The target was the membrane-bound lysozyme inhibitor of c-type lysozyme from Lysobacter.

Target sequence: MSTSVRLAALLSATIVLSACGAPEVPERMPFAEPGVEFEITPVDRNCTPDGAYVARVSWEVPQSMGSKIEVQVGADERKVFTRSNEAVGSEETGQWTSAGMVFVLTERDSGMVLAAKQAGPGNCGG

Starting nanobody, numbered sequentially: EVQLVESGGGLVQPGGSLRLSCAASGFTLLDGAIIGWVRRAPGKGEELVARFLIRFDFTSYADSVKGRFTISADISKNTAYLQMNSLRVEDTAVYYCARRDVTLRGKRPPEEYWGQGTLVTVSS

Predicted structure:
């Protein structure tokens, strides 16, 4: 990805203020604000034949960024997976997490995107 | 009784198109449902062709069909679809619709449902 496209994406990310353009997930992934940890980790080796797995979604957010978080799933039209008032926490998915699914961590009051990444493949030991 | 019924298979020439349908009865397409199309060609194992996780609008395709096949669903008709374009001889197979119900959070065994299959034959 060229520097010019990253600059355009950063400008879009800094426009946290637009309602219809509520902070878009940056085009580059993975993304995380400094100090934010955001992980999607298989909880075991059990996968469906098509590779879907149970993941533990975990976050750690610096106190200066708040503790009211929301985890969403989707690239364009995102749906809420979980909400928390804990700056450090985790939650397990059902057995639907699949490689390539986009997870987004937001600060709930502002809608600011704190981190975004794609889930990897499950740990399918077969 | 939960049922999935496939239709739309048949004989088509290479380069042609078909649309498979998967009508559900005994349940509704719901958040958390995963709809898949699996095919079995003569002498070969099963291949997951396409998958649609309805809740999160997430689709994925086997590399062999990317750009040619599209999975979709019409919730109001309780029906899923597989649009197959630019068909090739190697797409010849029995196509099965499958549904897997999963919970949004927490580990629970998923329930799976399969249709009877519909035959697609691609030959000149």
């Amino acid at each position: 990805m060229s520097t010019s496209v990253r600059l355009a994406a950063l400008l879009s990310a800094t426009i946290v203020l637009s309602a219809c353009g509520a902070p878009e997930v940056p085009e580059r992934m993975p993304f995380a604000e400094p100090g934010v940890e955001f992980e999607i980790t298989p909880v075991d080796r059990n996968c469906t034949p098509d590779g879907a797995y149970v993941a533990r979604v975990s976050w750690e957010v610096p106190q200066s960024m708040g503790s009211k978080i929301e985890v969403q799933v989707g690239a364009d039209e995102r749906k809420v997976f979980t909400r928390s008032n804990e700056a450090v926490g985790s939650e397990e998915t059902g057995q639907w997490t699949s490689a390539g699914m986009v997870f987004v961590l937001t600060e709930r009051d502002s809608g600011m995107v704190l981190a975004a990444k794609q889930a990897g493949p499950g740990n399918c030991g077969g | 009784e939960v049922q999935l019924v496939e239709s739309g298979g048949g004989l088509v020439q290479p380069g042609g198109s078909l649309r498979l349908s998967c009508a559900a009865s005994g349940f509704t397409l719901l958040d958390g449902a995963i709809i898949g199309w699996v095919r079995r060609a003569p002498g070969k194992g099963e291949e997951l062709v396409a998958r649609f996780l309805i809740r999160f609008d997430f689709t994925s395709y086997a590399d062999s069909v990317k750009g040619r096949f599209t999975i979709s669903a019409d919730i109001s008709k309780n029906t899923a679809y597989l649009q197959m374009n630019s068909l090739r001889v190697e797409d010849t197979a029995v196509y099965y619709c499958a549904r897997r119900d999963v919970t949004l959070r927490g580990k629970r065994p998923p329930e799976e449902y399969w249709g009877q299959g519909t035959l697609v034959t691609v030959s000149s």

All structures and binding effects described here were predicted by computation, and none was measured.

## Design 1: F52L+K107R

With F52L+K107R, the binder was predicted to bind more tightly than the starting nanobody. In CDR3, Lys107 had formed a salt bridge with target Asp44 and rested against Val54. Arginine kept both contacts and also reached target Val43 and Glu92, although binder Gly106 lost its backbone hydrogen bond to Glu92. Its broad guanidinium group plausibly suited a site between two acids, but F52L in CDR2 may also have contributed, despite making no steady contact. This became the working design.

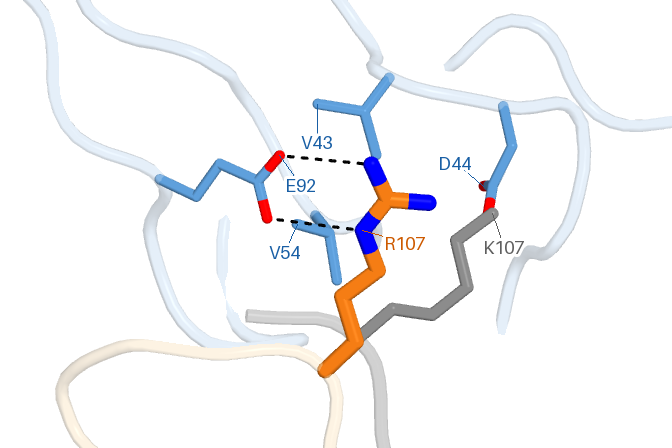
K107R beside target Val43, Asp44, Val54 and Glu92 (blue), with the old side chain (gray) overlaid on the pose of the new (orange). Here and below, any dashes link polar atoms that lie close in one sampled model; a bond that most other predictions lack is treated as absent in the text.

## Design 2: R51S+F58R

The next change, R51S+F58R, left the predicted hold far looser. In CDR2, Arg51 had paired with target Asp50, and Phe58 had lain against target Gly100 and Met101. The variant could not be placed reliably, so the lost salt bridge and the charge introduced at a nonpolar contact both remained possible causes.

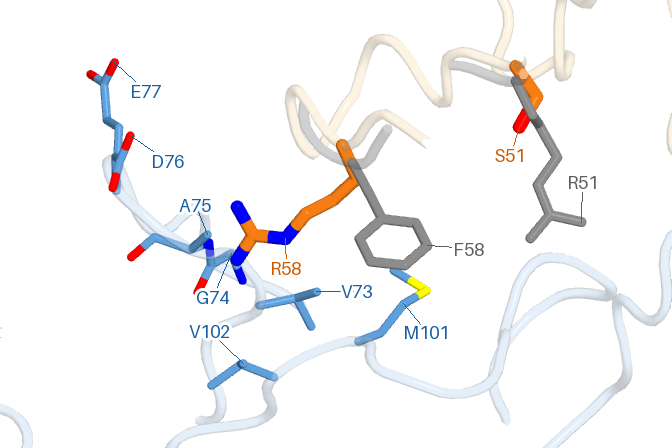
R51S+F58R overlaid on the earlier pose, with target Val73, Asp76, Glu77 and Met101.

## Design 3: L53I+R100G

Binding was modelled for L53I+R100G, which hurt it severely. Leu53 in CDR2 had touched target Trp96 and Met101, while Arg100 in CDR3 had met target Thr48 and formed a salt bridge with Asp50. No dependable pose emerged. Glycine removed the charged side chain, and the β-branched isoleucine may also have fitted poorly.

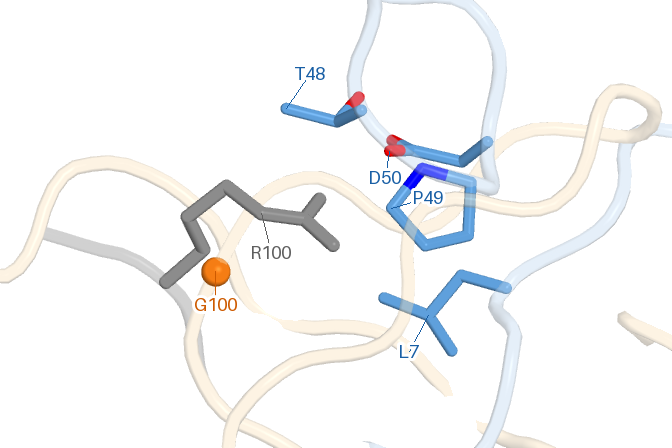
R100G overlaid on the earlier pose, with target Thr48, Pro49 and Asp50.

## Design 4: R100K+G106I

Once R100K+G106I was introduced, the binder was expected to bind much more loosely. Its placement became uncertain even though lysine preserved the charge that Arg100 had offered target Asp50. Arginine's shape may have mattered, or isoleucine may have strained CDR3 where Gly106 had made a backbone hydrogen bond with target Thr93.

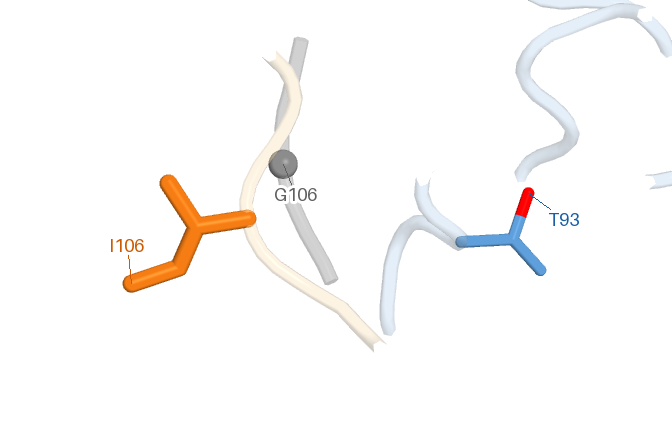
G106I beside target Thr93.

## Design 5: P110G

The substitution P110G tightened the predicted hold. Pro110 in CDR3 had only grazed target Gln95, and glycine made no steady contact. Elsewhere, binder Arg105 exchanged packing against target Phe81 for a hydrogen bond to Thr82, suggesting that the loop resettled when freed of the proline ring. This became the working design.

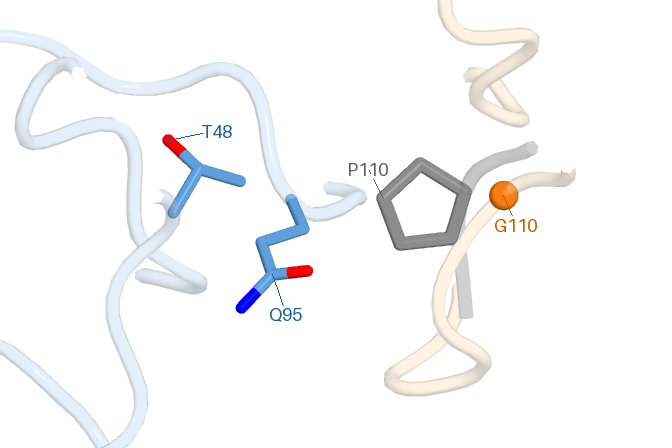
P110G with target Thr48 and Gln95.

## Design 6: R51H

Binding was computed for R51H, which neither helped nor hurt. Arg51 had made a salt bridge with target Asp50 and a hydrogen bond to Ser98, whereas histidine scarcely reached either. Binder Phe56 also lost contact with target Met101. The salt bridge thus appeared dispensable, but the substitution was not carried forward.

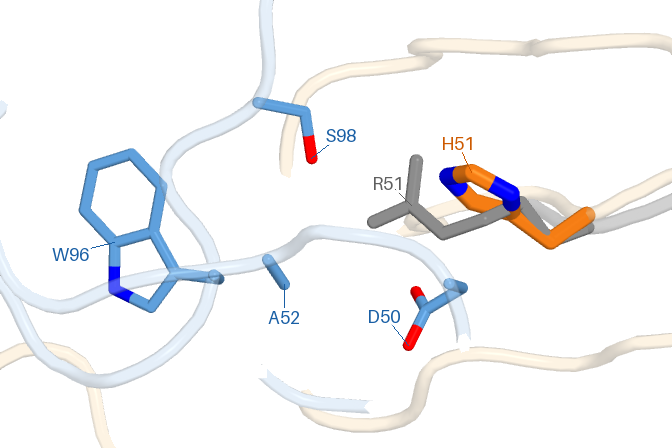
R51H with target Asp50, Ala52, Trp96 and Ser98.

## Design 7: L53D+R107E

With L53D+R107E, predicted binding was far weaker, and no reliable complex was obtained. Aspartate put a charge where Leu53 had covered the hydrophobic target residues Trp96 and Met101. Glutamate removed the like-charge approach of Arg107 to target Arg56, but would presumably repel target Glu92, its former salt-bridge partner. Either substitution could have been responsible.

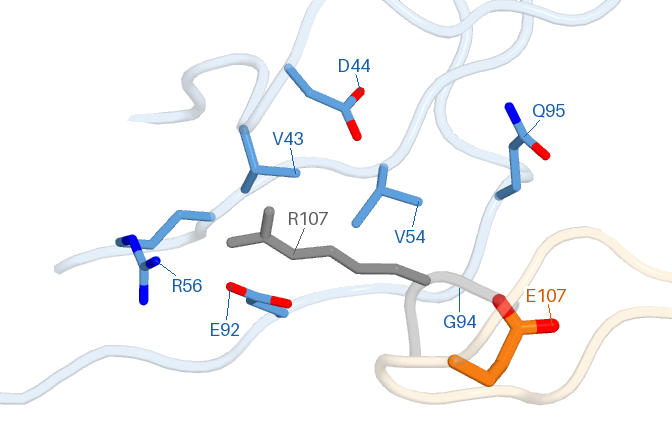
R107E with target Asp44, Val54, Arg56 and Glu92.

## Design 8: R100G+R107N

The change R100G+R107N greatly loosened the modelled hold. Arg100 had rested on target Thr48, and Arg107 had engaged target Val43, Val54 and Glu92. The new pose was uncertain, but removing two long, positive side chains probably left CDR3 poorly matched to this acidic surface.

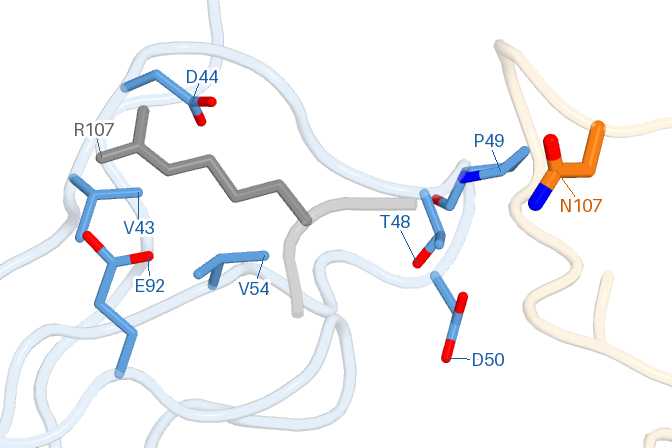
R107N overlaid on the earlier pose, with target Val43, Asp44, Val54 and Glu92.

## Design 9: E112I

When E112I was evaluated, it helped predicted binding. Neither glutamate nor isoleucine at this CDR3 position touched the target steadily, so contacts did not explain the gain. Removing a negative charge may have eased the approach to an acidic site. The variant became the working design.

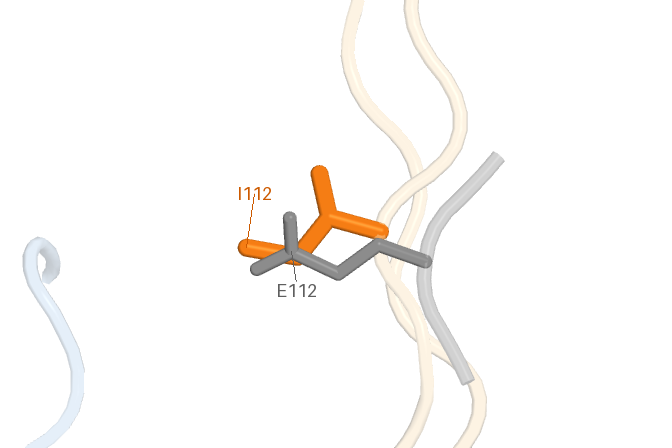
E112I, with no target residue near enough to draw.

## Design 10: L30N+I34V

Once L30N+I34V was introduced, the binder was predicted to bind more tightly. In CDR1, position 30 made no steady contact before or after. Ile34 had leaned on target Trp96, whereas the smaller valine only brushed Asp50, and binder Ile112 now settled against target Pro49. Subtle repacking was possible, though neither substitution could be credited alone. Both entered the working design.

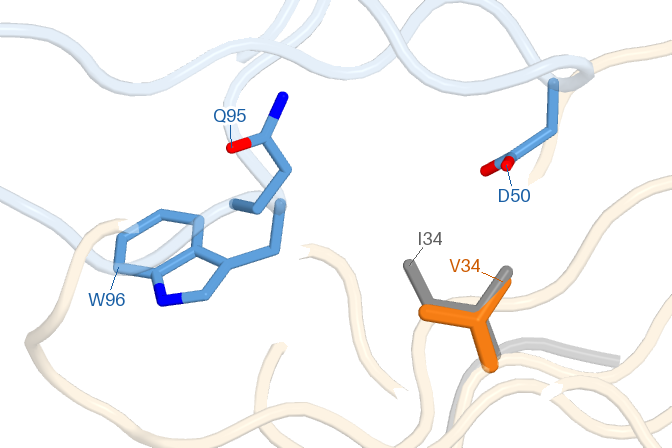
I34V with target Asp50, Gln95 and Trp96.

## Design 11: R107K+P109L

The effect of R107K+P109L was a looser predicted hold. Lysine kept target Asp44 and Val54 but gave up Val43 and Glu92. Leu109 pressed against target Thr48 and Gln95, which proline had only skimmed, while binder Arg100 lost its contacts with both and its salt bridge to target Asp50. These losses apparently outweighed added packing by binder Phe58 and Leu104.

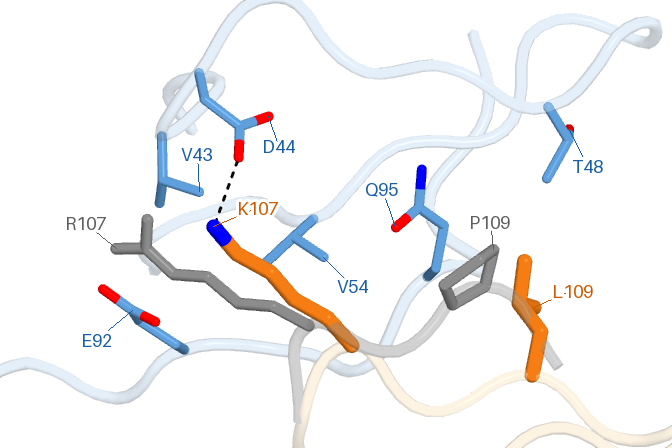
R107K+P109L with target Val43, Asp44, Thr48, Val54, Glu92 and Gln95.

## Design 12: F58M

Binding was modelled for F58M, which hurt it greatly. Methionine retained contact with target Met101 but not Gly100. In addition, binder Leu53 and Phe56 parted from target Met101, and binder Arg55 lost its backbone hydrogen bond to target Lys79. The rigid ring may have braced CDR2 in a way that a flexible chain could not.

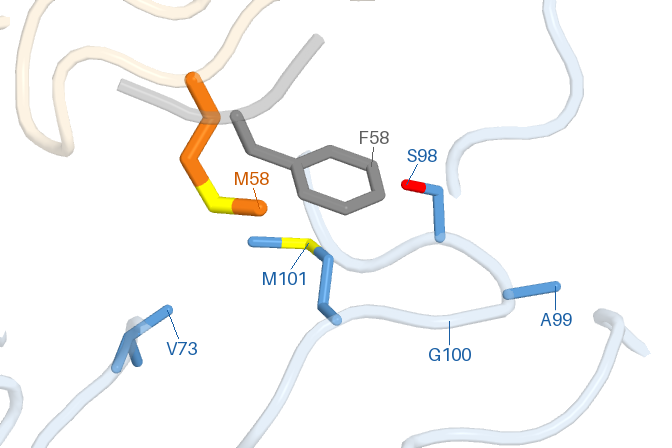
F58M with target Val73, Ser98, Gly100 and Met101.

## Design 13: F56V+L104I

With F56V+L104I, the binder was expected to bind far more loosely, and it found no convincing pose. Phe56 had nestled among target Val73, Lys79, Trp96 and Met101, a patch probably too broad for valine. Leu104 had packed against target Phe81 and made backbone hydrogen bonds to Gly94 and Trp96, which β-branching might have disturbed.

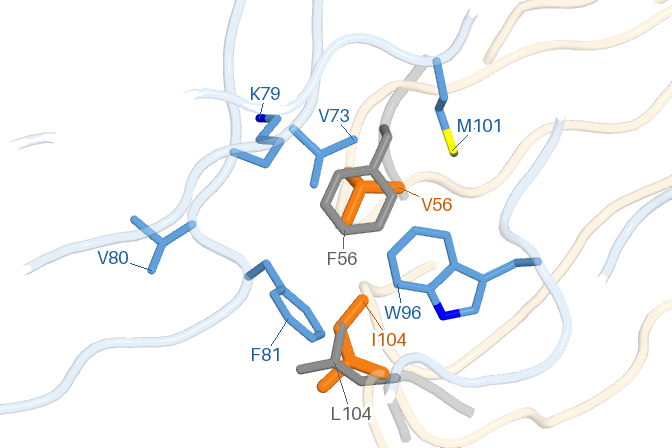
F56V+L104I with target Val73, Lys79, Phe81, Trp96 and Met101.

## Design 14: R55Q

The substitution R55Q left the computed hold much looser. Both residues made the same backbone hydrogen bond from CDR2 to target Lys79, so the contacts offered no explanation. A longer-range contribution from the positive charge was one possibility.

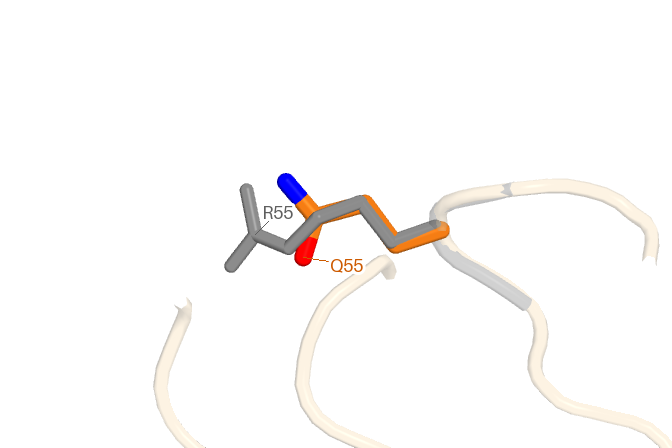
R55Q, with no target residue close enough to show.

## Design 15: L104W

Binding was predicted for L104W, which impaired it severely. Tryptophan kept leucine's backbone hydrogen bonds and extended its packing from target Phe81 to Val80 and Trp96. However, binder Thr103 lost its backbone hydrogen bond to target Trp96, and binder Arg105 traded its bond to target Thr82 for contact with Phe81. The bulky indole seemed to gain contact at its neighbours' expense.

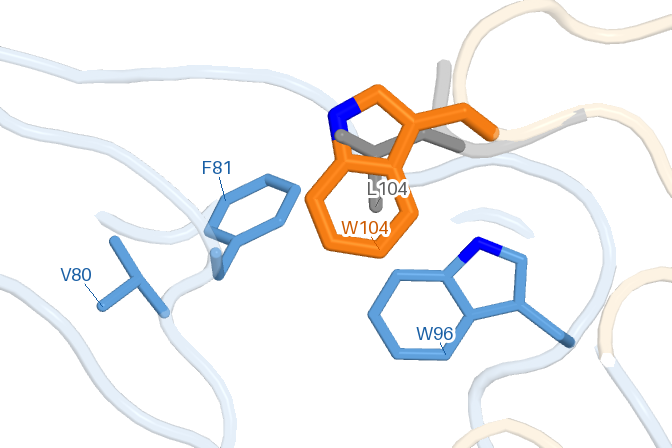
L104W with target Val80, Phe81 and Trp96.

## Design 16: R108D

Once R108D was introduced, the binder was predicted to bind about as before. Both residues merely grazed target Gln95, which probably explained why this CDR3 position tolerated charge reversal. Binder Arg100 gained a hydrogen bond to target Thr48, and binder Pro109 packed against Gln95, without evident benefit. The working design was unchanged.

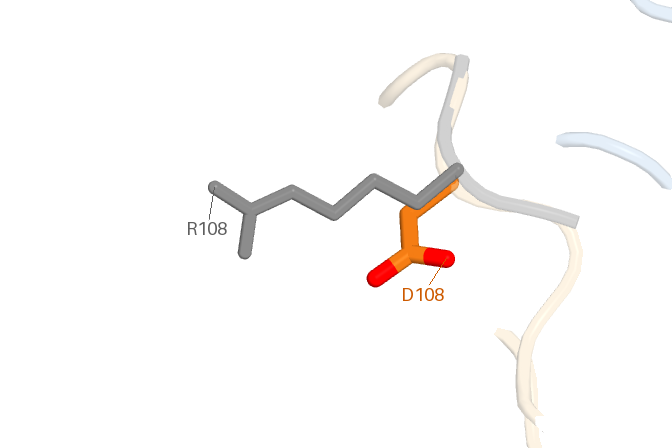
R108D, with no target residue within drawing range.

## Design 17: R51I+F56L

The change R51I+F56L made the predicted hold far looser and left the pose unresolved. Isoleucine could not replace the salt bridge from Arg51 to target Asp50, and leucine lacked the ring that had spanned target Val73, Lys79, Trp96 and Met101. The tolerance of R51H pointed toward position 56, although isoleucine at 51 could have been harmful where histidine was not.

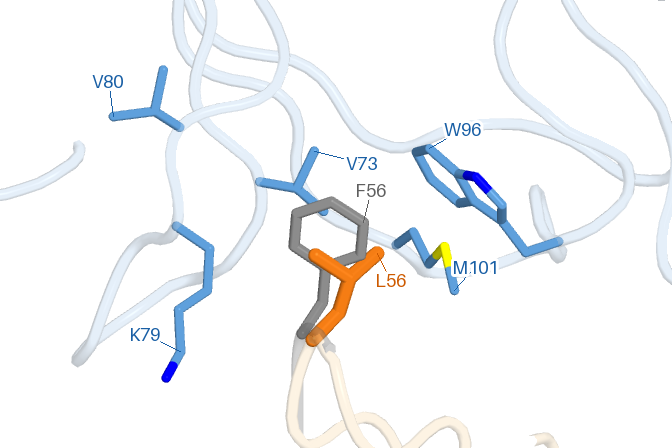
F56L with target Val73, Lys79, Trp96 and Met101.

## Design 18: R108G+P109I

Binding was computed for R108G+P109I, which made no appreciable difference. Where arginine and proline had made only glancing contact, Gly108 formed a backbone hydrogen bond to target Gln95 and Ile109 packed against target Thr48 and Gln95. Greater loop flexibility may have offset these gains, and the pair was not retained.

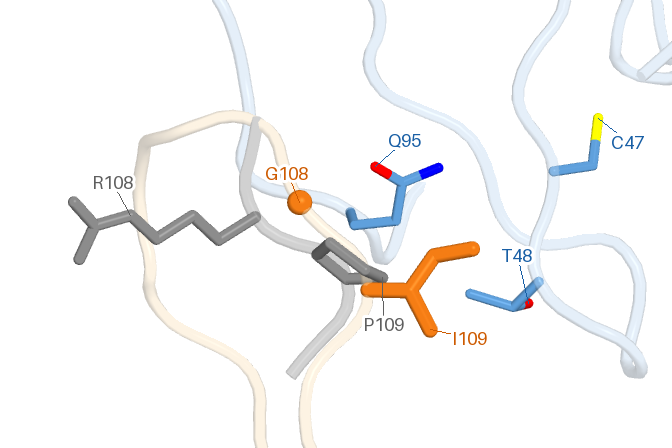
R108G+P109I with target Cys47, Thr48 and Gln95.

## The preferred design and the requirements of the target

Design 10 ranked best overall. It carried L30N+I34V+F52L+K107R+P110G+E112I and was predicted to bind far better than the starting nanobody, with a confidently modelled interface.

Final sequence: EVQLVESGGGLVQPGGSLRLSCAASGFTLNDGAVIGWVRRAPGKGEELVARLLIRFDFTSYADSVKGRFTISADISKNTAYLQMNSLRVEDTAVYYCARRDVTLRGRRPGEIYWGQGTLVTVSS

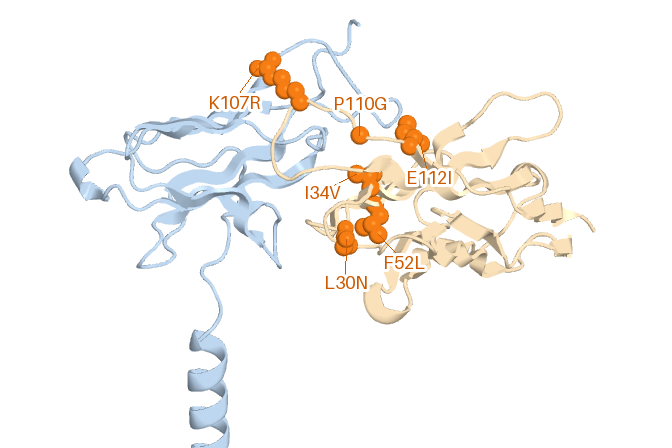
The final complex, with the target pale blue, the binder pale orange and side chains differing from the start as orange spheres.

The predictions favored a binder that covered the hydrophobic patch around target Trp96 and Met101 with Leu53, Phe56 and Phe58, supported by Val102. The case for an aromatic ring was clearest at position 58, since 53 and 56 were changed only in paired substitutions. In CDR3, binder Thr103 and Leu104 supplied backbone hydrogen bonds, and leucine suited target Phe81 and its surroundings better than tryptophan did.

Around this patch, the favored binder met target acids with arginines: Arg100 at Asp50, Arg105 at Glu91, and Arg107 between Asp44 and Glu92. Binder Arg55 was also preferred for reasons the contacts did not reveal, whereas position 51 accepted histidine and position 108 accepted aspartate.

Apart from the pair containing K107R, predicted gains came from substitutions at the margins of the interface. The predictions disfavored variants that shrank or charged the hydrophobic CDR2 residues, enlarged Leu104, or replaced Arg55, Arg100 or Arg107, and they did not reward extra packing that disrupted neighbouring polar contacts.